# Side-chain requirements of a minibinder against a PhzF family protein

The surface covered by the starting binder on its target, a phenazine biosynthesis PhzF family protein, consisted mainly of loops rich in proline, leucine and valine, together with part of the C-terminal region. The binder, a 66-residue miniprotein, presented two helices to this largely nonpolar site. All structures and effects on binding described here came from structure prediction, and none was measured experimentally.

Target sequence: MSRPFRLVDVFGTEPLTGNPLAVVTDAEGLTTDAMQAIAAWLNFSETAFLLPPTDPAADYRVRIFTMAQELPFAGHPTLGSAHAWLEAGGEPKRDGVIVQQCGVGPVTLRRDGDRLAFAAPPLLRGGRPDEADIARVAGLLRIDRTAIVDAAWADNGPGWIAVMLESAAAVLAVEPVRHHPEPVDIGIVGPHPPGAAVAFELRGLFTDAHGGLIEDPVTGSLNASVGQWLFASGRASGRYVAAQGTRLGRTGRIHVSQDEAGQVWVAGATRTVFSGRTHDLREPRPSDGEPSAPLRQQPIEQGEPHRYVAPIRRLRRA

Starting binder sequence: LVLSPEKRRKLDRFIEYAADFLEELEEFAASGDDSPEAVAEAEADAERLTYALRLAQFYIDNPDRQ

Predicted complex (target, then binder):
């Protein structure tokens, strides 16, 4: 069955400057194995598959695959999928709101001018890290501990620890270690001068499956949780624009805002660069019993589930 | 994400604990005996816990493909 297909550029300032997303806008009838095989073959960071919703409140359902596994949610695929759904003639059930069904349940989107925005997921762990954690991060970043002017847990699943440096220039100057034997997810944040086109510079570093400490070009989860931190701490108010991916030659621009109810919204530009149709996509047959080759590239690591819940101790029992 | 037997057991324990606690938060918020601030805080905690439960359930239902 031939299926509509799009390549959508997300978070870029111009075409081809963001993070691309492949979207199969009519994926009904594809098996999980077929979706995974398509995503692995396409070799993008993620591929999204749009389906009829099973939740009557949702406008569409999306399944998001890296080259190696399915994800329950991801930021730029959420924006790119909504963009592709609208272009395919999708009509939201409620004015002003788009409701995506995915592995974490419903995710709300809205328009933010010419951009789409998603509601930031809840912060699972916040607050100030202990001094040992901050010192460890300074060591991994190869900077003096005194260069870190503030820090917070910014965990909405991956387990980000975010550190504030004195300036965007300081953020861009960081030369972190190349390897670390244990999982870490580090956000680096620094303000641009007053009056600059962007308010903050961000870098997201994480350990891959081989212990390499690598940089993510544009990180939806980090910008969402850092946004919650910056608004809560008074370091930002109303809205701001963040830059990410600068060290990688990308022009990621993330528009972060807080509404009157306190909900943080994460917005980015979306642009279709290619559109067309697939040819027949048949489920791959198992070809034989050959041993699996080692993966050449591991997916971007997400936080372990046990890391995203802090105990809640204030509630009395009846 | 590779789901070892140890990590699976941690997820199972978390889900059990969190489901009980979520029920308590919902009862607290519905009681009507507490300040609007305490109710809003319990509702925010319930939202956060609901999200964490969905993440945990997703990883149990969708282990890594190798």
């Amino acid at each position: 069955m031939s299926r509509p297909f799009r390549l959508v550029d997300v978070f870029g300032t111009e075409p081809l400057t963001g993070n691309p997303l492949a979207v199969v806008t009519d994926a009904e009838g594809l098996t999980t194995d077929a979706m995974q095989a398509i995503a692995a073959w396409l070799n993008f960071s993620e591929t999204a598959f749009l389906l009829p919703p099973t939740d009557p409140a949702a406008d569409y359902r999306v399944r998001i695959f890296t080259m190696a596994q399915e994800l329950p949610f991801a930021g730029h695929p959420t924006l790119g999928s909504a963009h592709a759904w609208l272009e395919a003639g999708g009509e939201p059930k409620r004015d002003g709101v788009i409701v995506q069904q995915c592995g974490v349940g419903p995710v709300t989107l809205r328009r933010d001018g010419d951009r789409l925005a998603f509601a930031a997921p809840p912060l699972l762990r916040g607050g100030r890290p202990d001094e040992a954690d901050i010192a460890r991060v300074a060591g991994l970043l190869r900077i003096d501990r005194t260069a870190i002017v503030d820090a917070a847990w910014a965990d909405n699943g991956p387990g980000w620890i975010a550190v504030m440096l004195e300036s965007a220039a300081a953020v861009l100057a960081v030369e972190p270690v190349r390897h670390h034997p244990e999982p870490v997810d580090i956000g680096i944040v620094g303000p641009h001068p007053p009056g600059a086109a962007v308010a903050f510079e961000l870098r997201g570093l994480f350990t891959d499956a081989h212990g390499g400490l690598i940089e993510d070009p544009v990180t939806g989860s980090l910008n969402a949780s850092v946004g919650q931190w910056l608004f809560a701490s008074g370091r930002a108010s109303g809205r701001y624009v963040a830059a990410q991916g600068t060290r990688l030659g990308r022009t990621g621009r993330i528009h972060v805002s807080q509404d009157e109810a306190g909900q943080v919204w994460v917005a980015g530009a979306t642009r279709t660069v290619f559109s067309g149709r697939t040819h027949d996509l048949r489920e791959p047959r198992p070809s034989d019993g050959e041993p699996s080759a080692p993966l050449r590239q591991q997916p971007i690591e997400q936080g372990e589930p046990h890391r995203y819940v802090a105990p809640i101790r204030r509630l009395r029992r009846a | 994400l590779v789901l070892s037997p140890e990590k699976r057991r941690k997820l199972d324990r978390f889900i059990e604990y969190a489901a009980d606690f979520l029920e308590e938060l919902e009862e607290f918020a519905a009681s009507g005996d507490d300040s609007p601030e305490a109710v809003a805080e319990a509702e925010a905690d319930a939202e956060r816990l609901t999200y964490a439960l969905r993440l945990a359930q997703f990883y149990i239902d969708n282990p890594d493909r190798q």

In the starting model, Y51, R54, L55 and F58 of the binder's second helix lay across the target loops around P72, V104 and P122. Its first helix, from K7 to F28, followed the target's C-terminal region from E304 to L315.

## The binder's tail and the faces of its helices

The first mutant combined L25I with R65Q, and its predicted effect was neutral. The isoleucine preserved the hydrophobic contact with target L315. In the binder's tail, R65 had formed a salt bridge with target D33, whereas the uncharged glutamine, in a shifted pose, lay against target Q69 and E70 and hydrogen-bonded to the E70 backbone. One polar interaction may have compensated for the other. The starting design remained the baseline, the best design so far against which each mutant was judged.

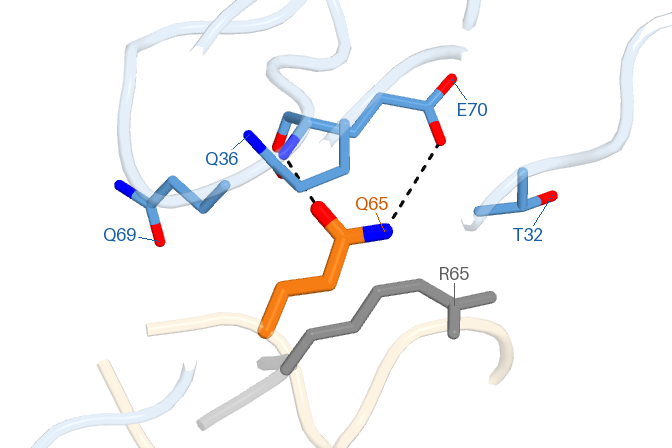
R65Q near target T32, Q36, Q69 and E70, with the old side chain in gray, the new one in orange and target residues in blue. Dashes in these pictures mark polar contacts in a single prediction; some don't hold up in repeat predictions, and the text doesn't count them.

R48E left the modelled interface about as good as before. The arginine had rested along target P122, L123 and L124, but the shorter glutamate reached only P122, and binder E47 lost its own contact with that proline. Tolerance of a charge reversal suggested that position 48 contributed little here. The substitution was not retained.

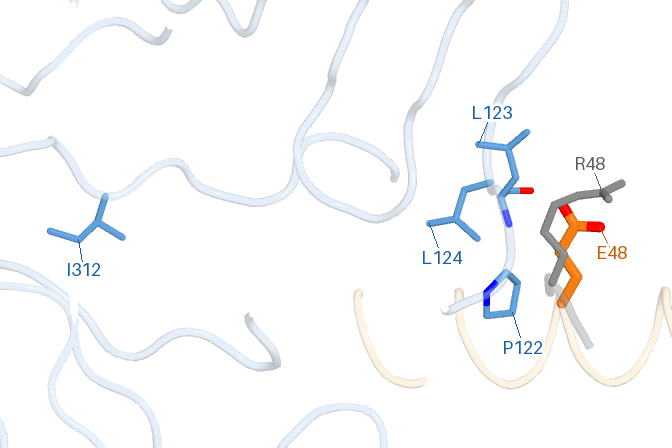
R48E beside target P122, L123, L124 and I312.

With K7E and L11P, the modelled interface deteriorated severely. Binder K7 had paired with target E304, and L11 had lain against target P305, but the mutant could not be placed reliably. Charge repulsion and disruption of the first helix by proline were both plausible causes, which this pairing could not distinguish.

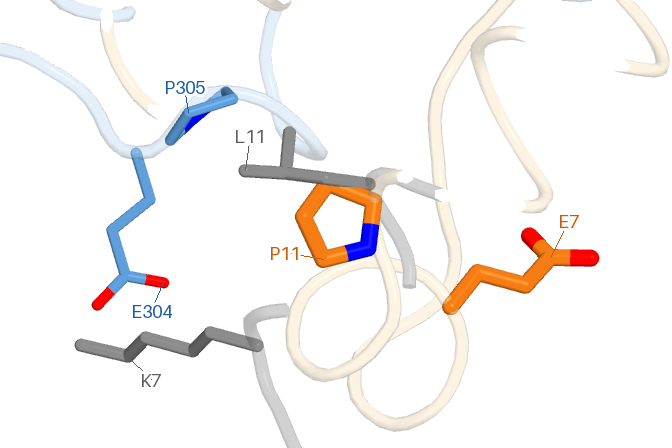
K7E and L11P with target E304 and P305.

The predicted effect of D45M with Y51V was strongly negative. Binder D45 had touched target I312, while Y51 had spanned target V104, P121, P122 and L124 and hydrogen-bonded to the N156 backbone. No dependable arrangement emerged for the mutant. Valine lacks the reach and hydroxyl of tyrosine and is less suited to a helix, making Y51V the likelier cause, although it was not tested alone.

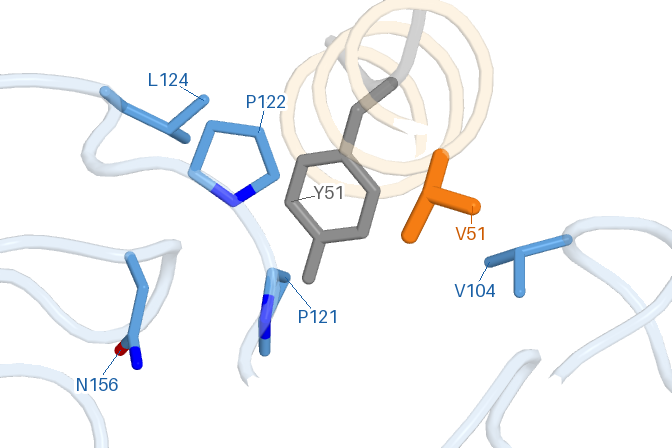
Y51V among target V104, P121, P122, L124 and N156.

R65E made no appreciable difference to predicted binding. The salt bridge to target D33 disappeared, and the binder adopted a different pose in which the glutamate only grazed target Q297, Q298 and P299. The bridge therefore appeared dispensable, and the starting design was still the baseline.

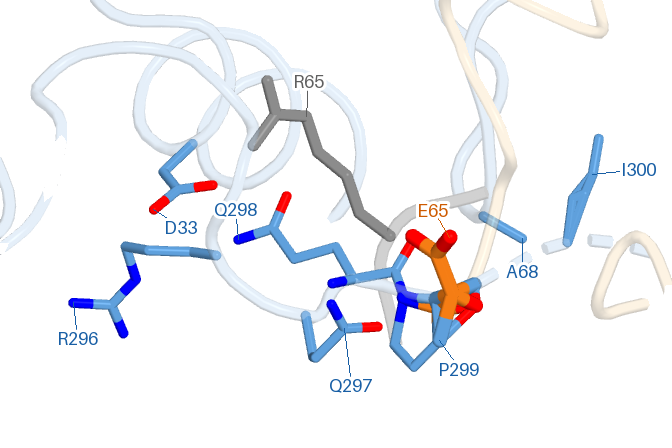
R65E with target D33, A68 and the stretch from R296 to I300.

## Around target L124 and the neighbouring loops

When F21L and R48K were introduced together, the modelled interface improved. The leucine kept the contact with target I312 and added R314, while the lysine kept target P122 and L124 but released L123. The pose shifted, bringing binder F14 against target P305. These modest changes did not reveal which substitution mattered, and both entered the new baseline.

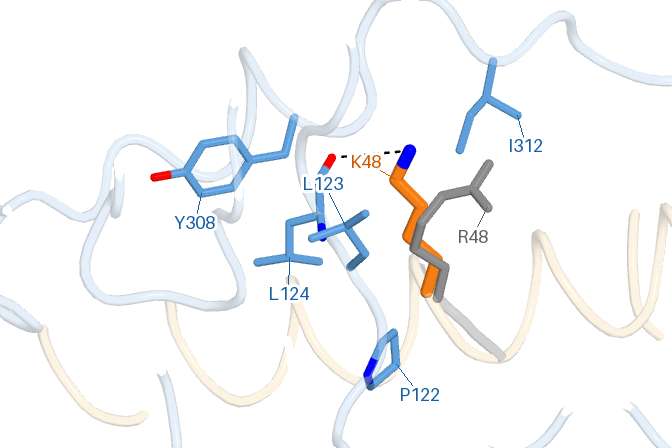
R48K near target P122, L123, L124, Y308 and I312.

F14L had a positive predicted effect and was carried forward. The phenylalanine had lain against target P305, H306 and V309, whereas the leucine merely brushed target L124. Elsewhere, binder L11 and L25 left the target's C-terminal region, and binder K48 lost its hold on target L124. In exchange, binder R9 met target P183, binder R13 formed a salt bridge with target D155, and binder Y17 settled on target L124. Since the leucine itself touched so little, the benefit probably arose because removing the ring let the first helix engage the loops.

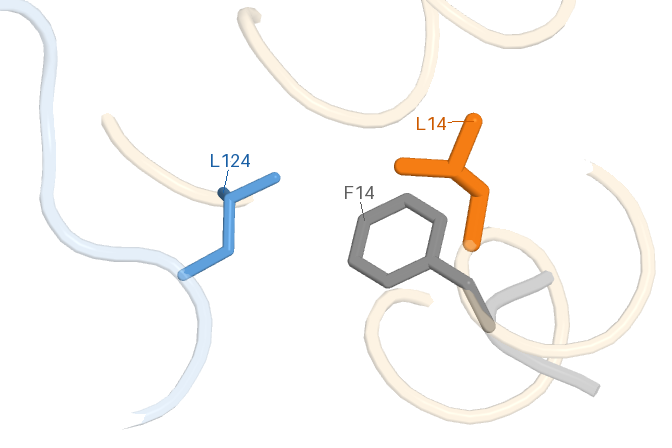
F14L beside target L124.

Combining A52W with R65Q caused the modelled interface to deteriorate, and neither was kept. The tryptophan contacted target L124, as the alanine had, while the glutamine gave up the bridge to target D33 without finding a stable partner. The shifted binder gained contacts with target I312, P72 and the N156 backbone, but lost those recently made by its R9, R13 and Y17. Because earlier changes at position 65 had been tolerated, displacement by the bulky tryptophan seemed the more probable explanation.

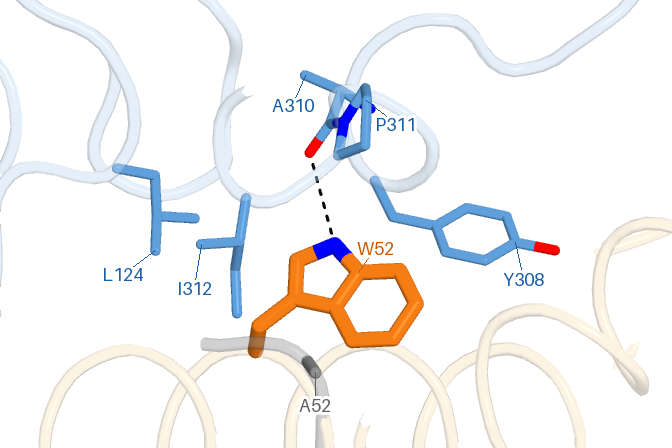
A52W with target L124, Y308, A310, P311 and I312.

For L55Y with R65D, the predicted effect was positive, and this mutant became the baseline. The tyrosine retained the leucine's contacts with target P72 and V104 and extended to G157, where the absence of a side chain can let a ring approach the backbone. Binder Y51 regained its hydrogen bond to target N156, and binder K7 reached target Q69. The new aspartate sat close to the like-charged target D33, which would ordinarily be unfavourable. The tyrosine was thus the more plausible source of the gain, though its contribution was not isolated.

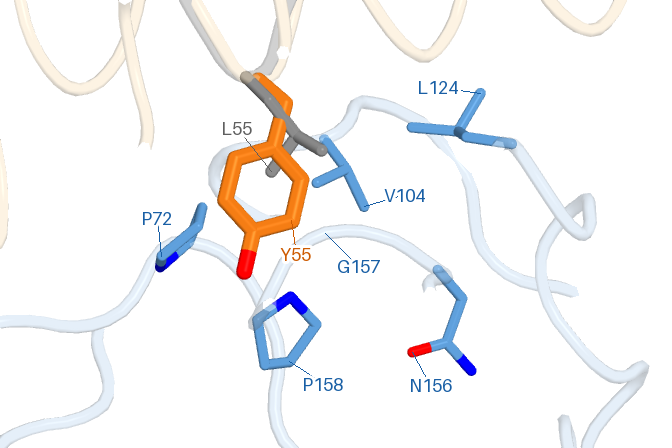
L55Y among target P72, V104, L124, N156, G157 and P158.

## Charged side chains at the rim

K10F paired with K48R produced a steep deterioration of the modelled interface. Binder K10 had rested against target P158, but the phenylalanine found no lasting contact in the different pose that resulted. The arginine lay against target P122 and L123, which the lysine had only skimmed, yet this closer fit did not rescue the mutant.

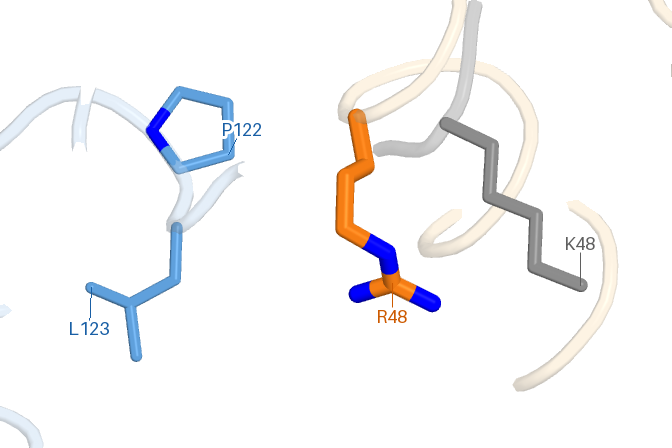
K48R beside target P122 and L123.

The mutant carrying K7M and R54Q had a large negative predicted effect. Position 7 lost its contact with target Q69, and position 54 kept target V104 but no longer reached G105. As the pose shifted, binder E6 and R9 left target P183 and binder K10 left target P158, although the second helix gained contacts with target L124 and P72. Either substitution could have dislodged the beginning of the first helix.

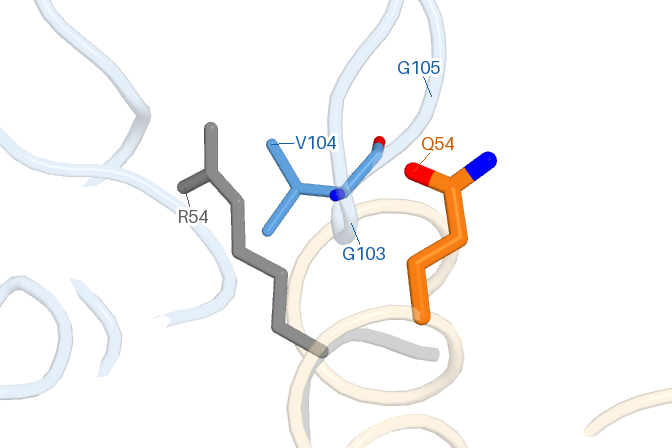
R54Q against target G103, V104 and G105.

After L3Y and D65E were introduced, the modelled interface deteriorated markedly. Binder position 3 had no persistent target partner as either residue, and position 65 moved away from target D33 without acquiring another. The binder took up a different pose, but the local contacts did not explain why.

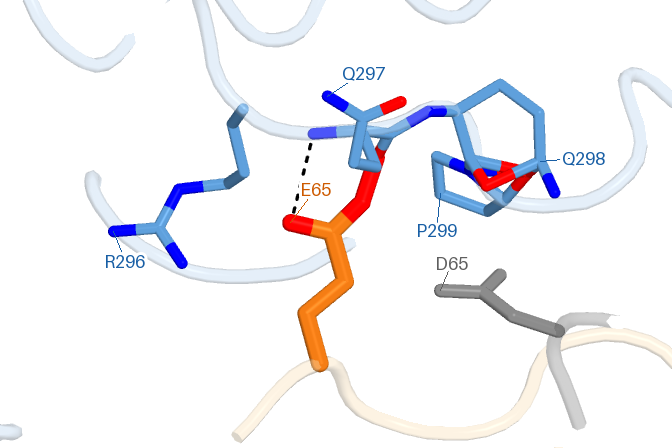
D65E with target R296, Q297, Q298 and P299.

Tested alone, K10F was strongly negative in its predicted effect. The contact with target P158 was again lost, as were those of binder E6 and R9 with target P183 and of binder K7 with target Q69. This substitution could therefore have accounted for the earlier result with K48R. A flexible lysine can lay its methylene groups against proline while keeping its charge solvated, which a rigid ring presumably could not mimic. The baseline remained the design that had gained L55Y and R65D.

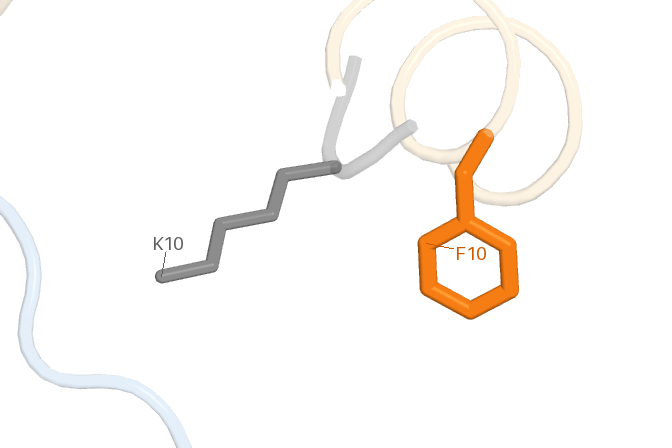
K10F, with no target residue close enough to be drawn.

## The hydrophobic surface from target P72 to L124

The modelled interface improved with L21F, E24K and K48R, and all were retained. Binder L21 had by now lost steady contact with the target, whereas the restored phenylalanine reached target L124. Position 24 had no stable partner before or after, and position 48 still only brushed target P122 to L124. Binder E47 regained target P122, while binder Y51 lost its interactions with target N156. Added aromatic coverage of L124 was a reasonable but unproven explanation. Leucine had featured in an improvement when position 21 faced target I312, so the preferred residue may have depended on the pose.

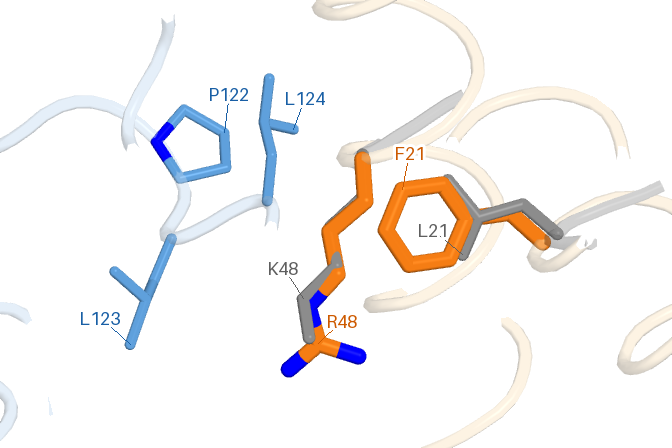
K48R and L21F near target P122, L123 and L124.

Together, L14W, R54K and F58M had a severely negative predicted effect and were discarded. In the baseline, binder L14 had lightly touched target L124, R54 had lain along target V104 and G105, and F58 had covered target E70, L71, P72 and G103. The mutant yielded no trustworthy placement. Crowding by tryptophan would be consistent with the benefit of F14L, but loss of the arginine or of the F58 ring could equally have contributed.

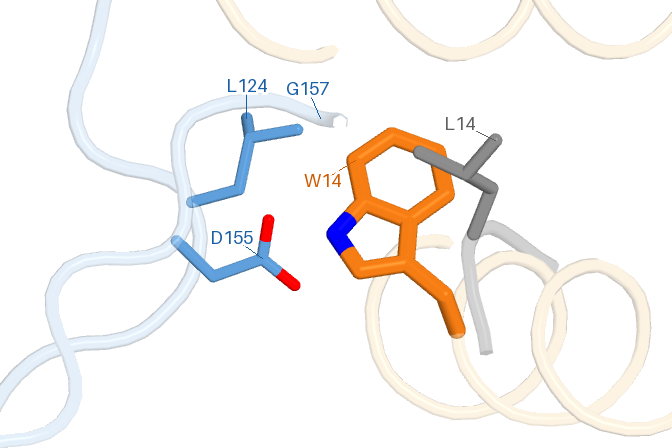
L14W with target L124, D155 and G157.

## The interface as a whole

The best design overall was the mutant that introduced L21F, E24K and K48R. Its modelled interface was confidently predicted and greatly improved over the start. Because positions 21 and 48 had reverted, its net substitutions were F14L, E24K, L55Y and R65D.

Final binder sequence: LVLSPEKRRKLDRLIEYAADFLEKLEEFAASGDDSPEAVAEAEADAERLTYALRYAQFYIDNPDDQ

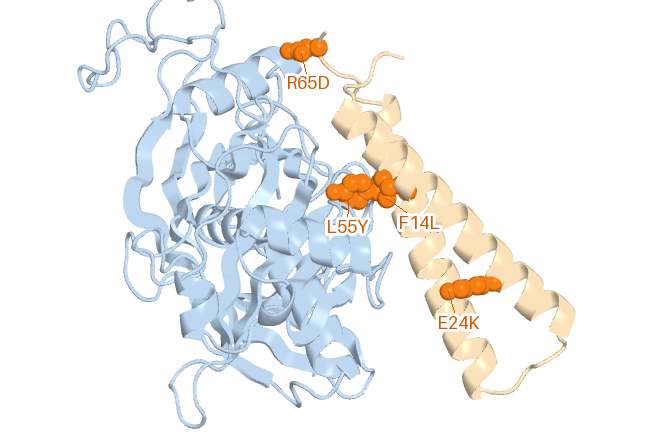
The final complex, with the target in pale blue, the binder in pale orange and side chains that differ from the start as orange spheres.

The predictions favoured a binder that covered the target's nonpolar loops with aromatic side chains. On the second helix, Y51, Y55 and F58 spanned the surface around target P72, V104 and P122, with the long R54 alongside at V104 and G105. On the first, Y17 and F21 met target L124. Long polar side chains completed the site, with binder R13 and Y17 bonding to target D155, K10 lying against target P158, E6 and R9 against target P183, and E6 also pairing with target R317.

The models also preferred leucine to phenylalanine at binder position 14 and, less certainly, a small residue at 52, while positions 48 and 65 accepted varied polar residues. They argued most directly against phenylalanine at position 10. On the weaker evidence of combined substitutions, they also discouraged proline within the first helix, tryptophan at 14 or 52, shortening R54, and removing the rings at 51 or 58.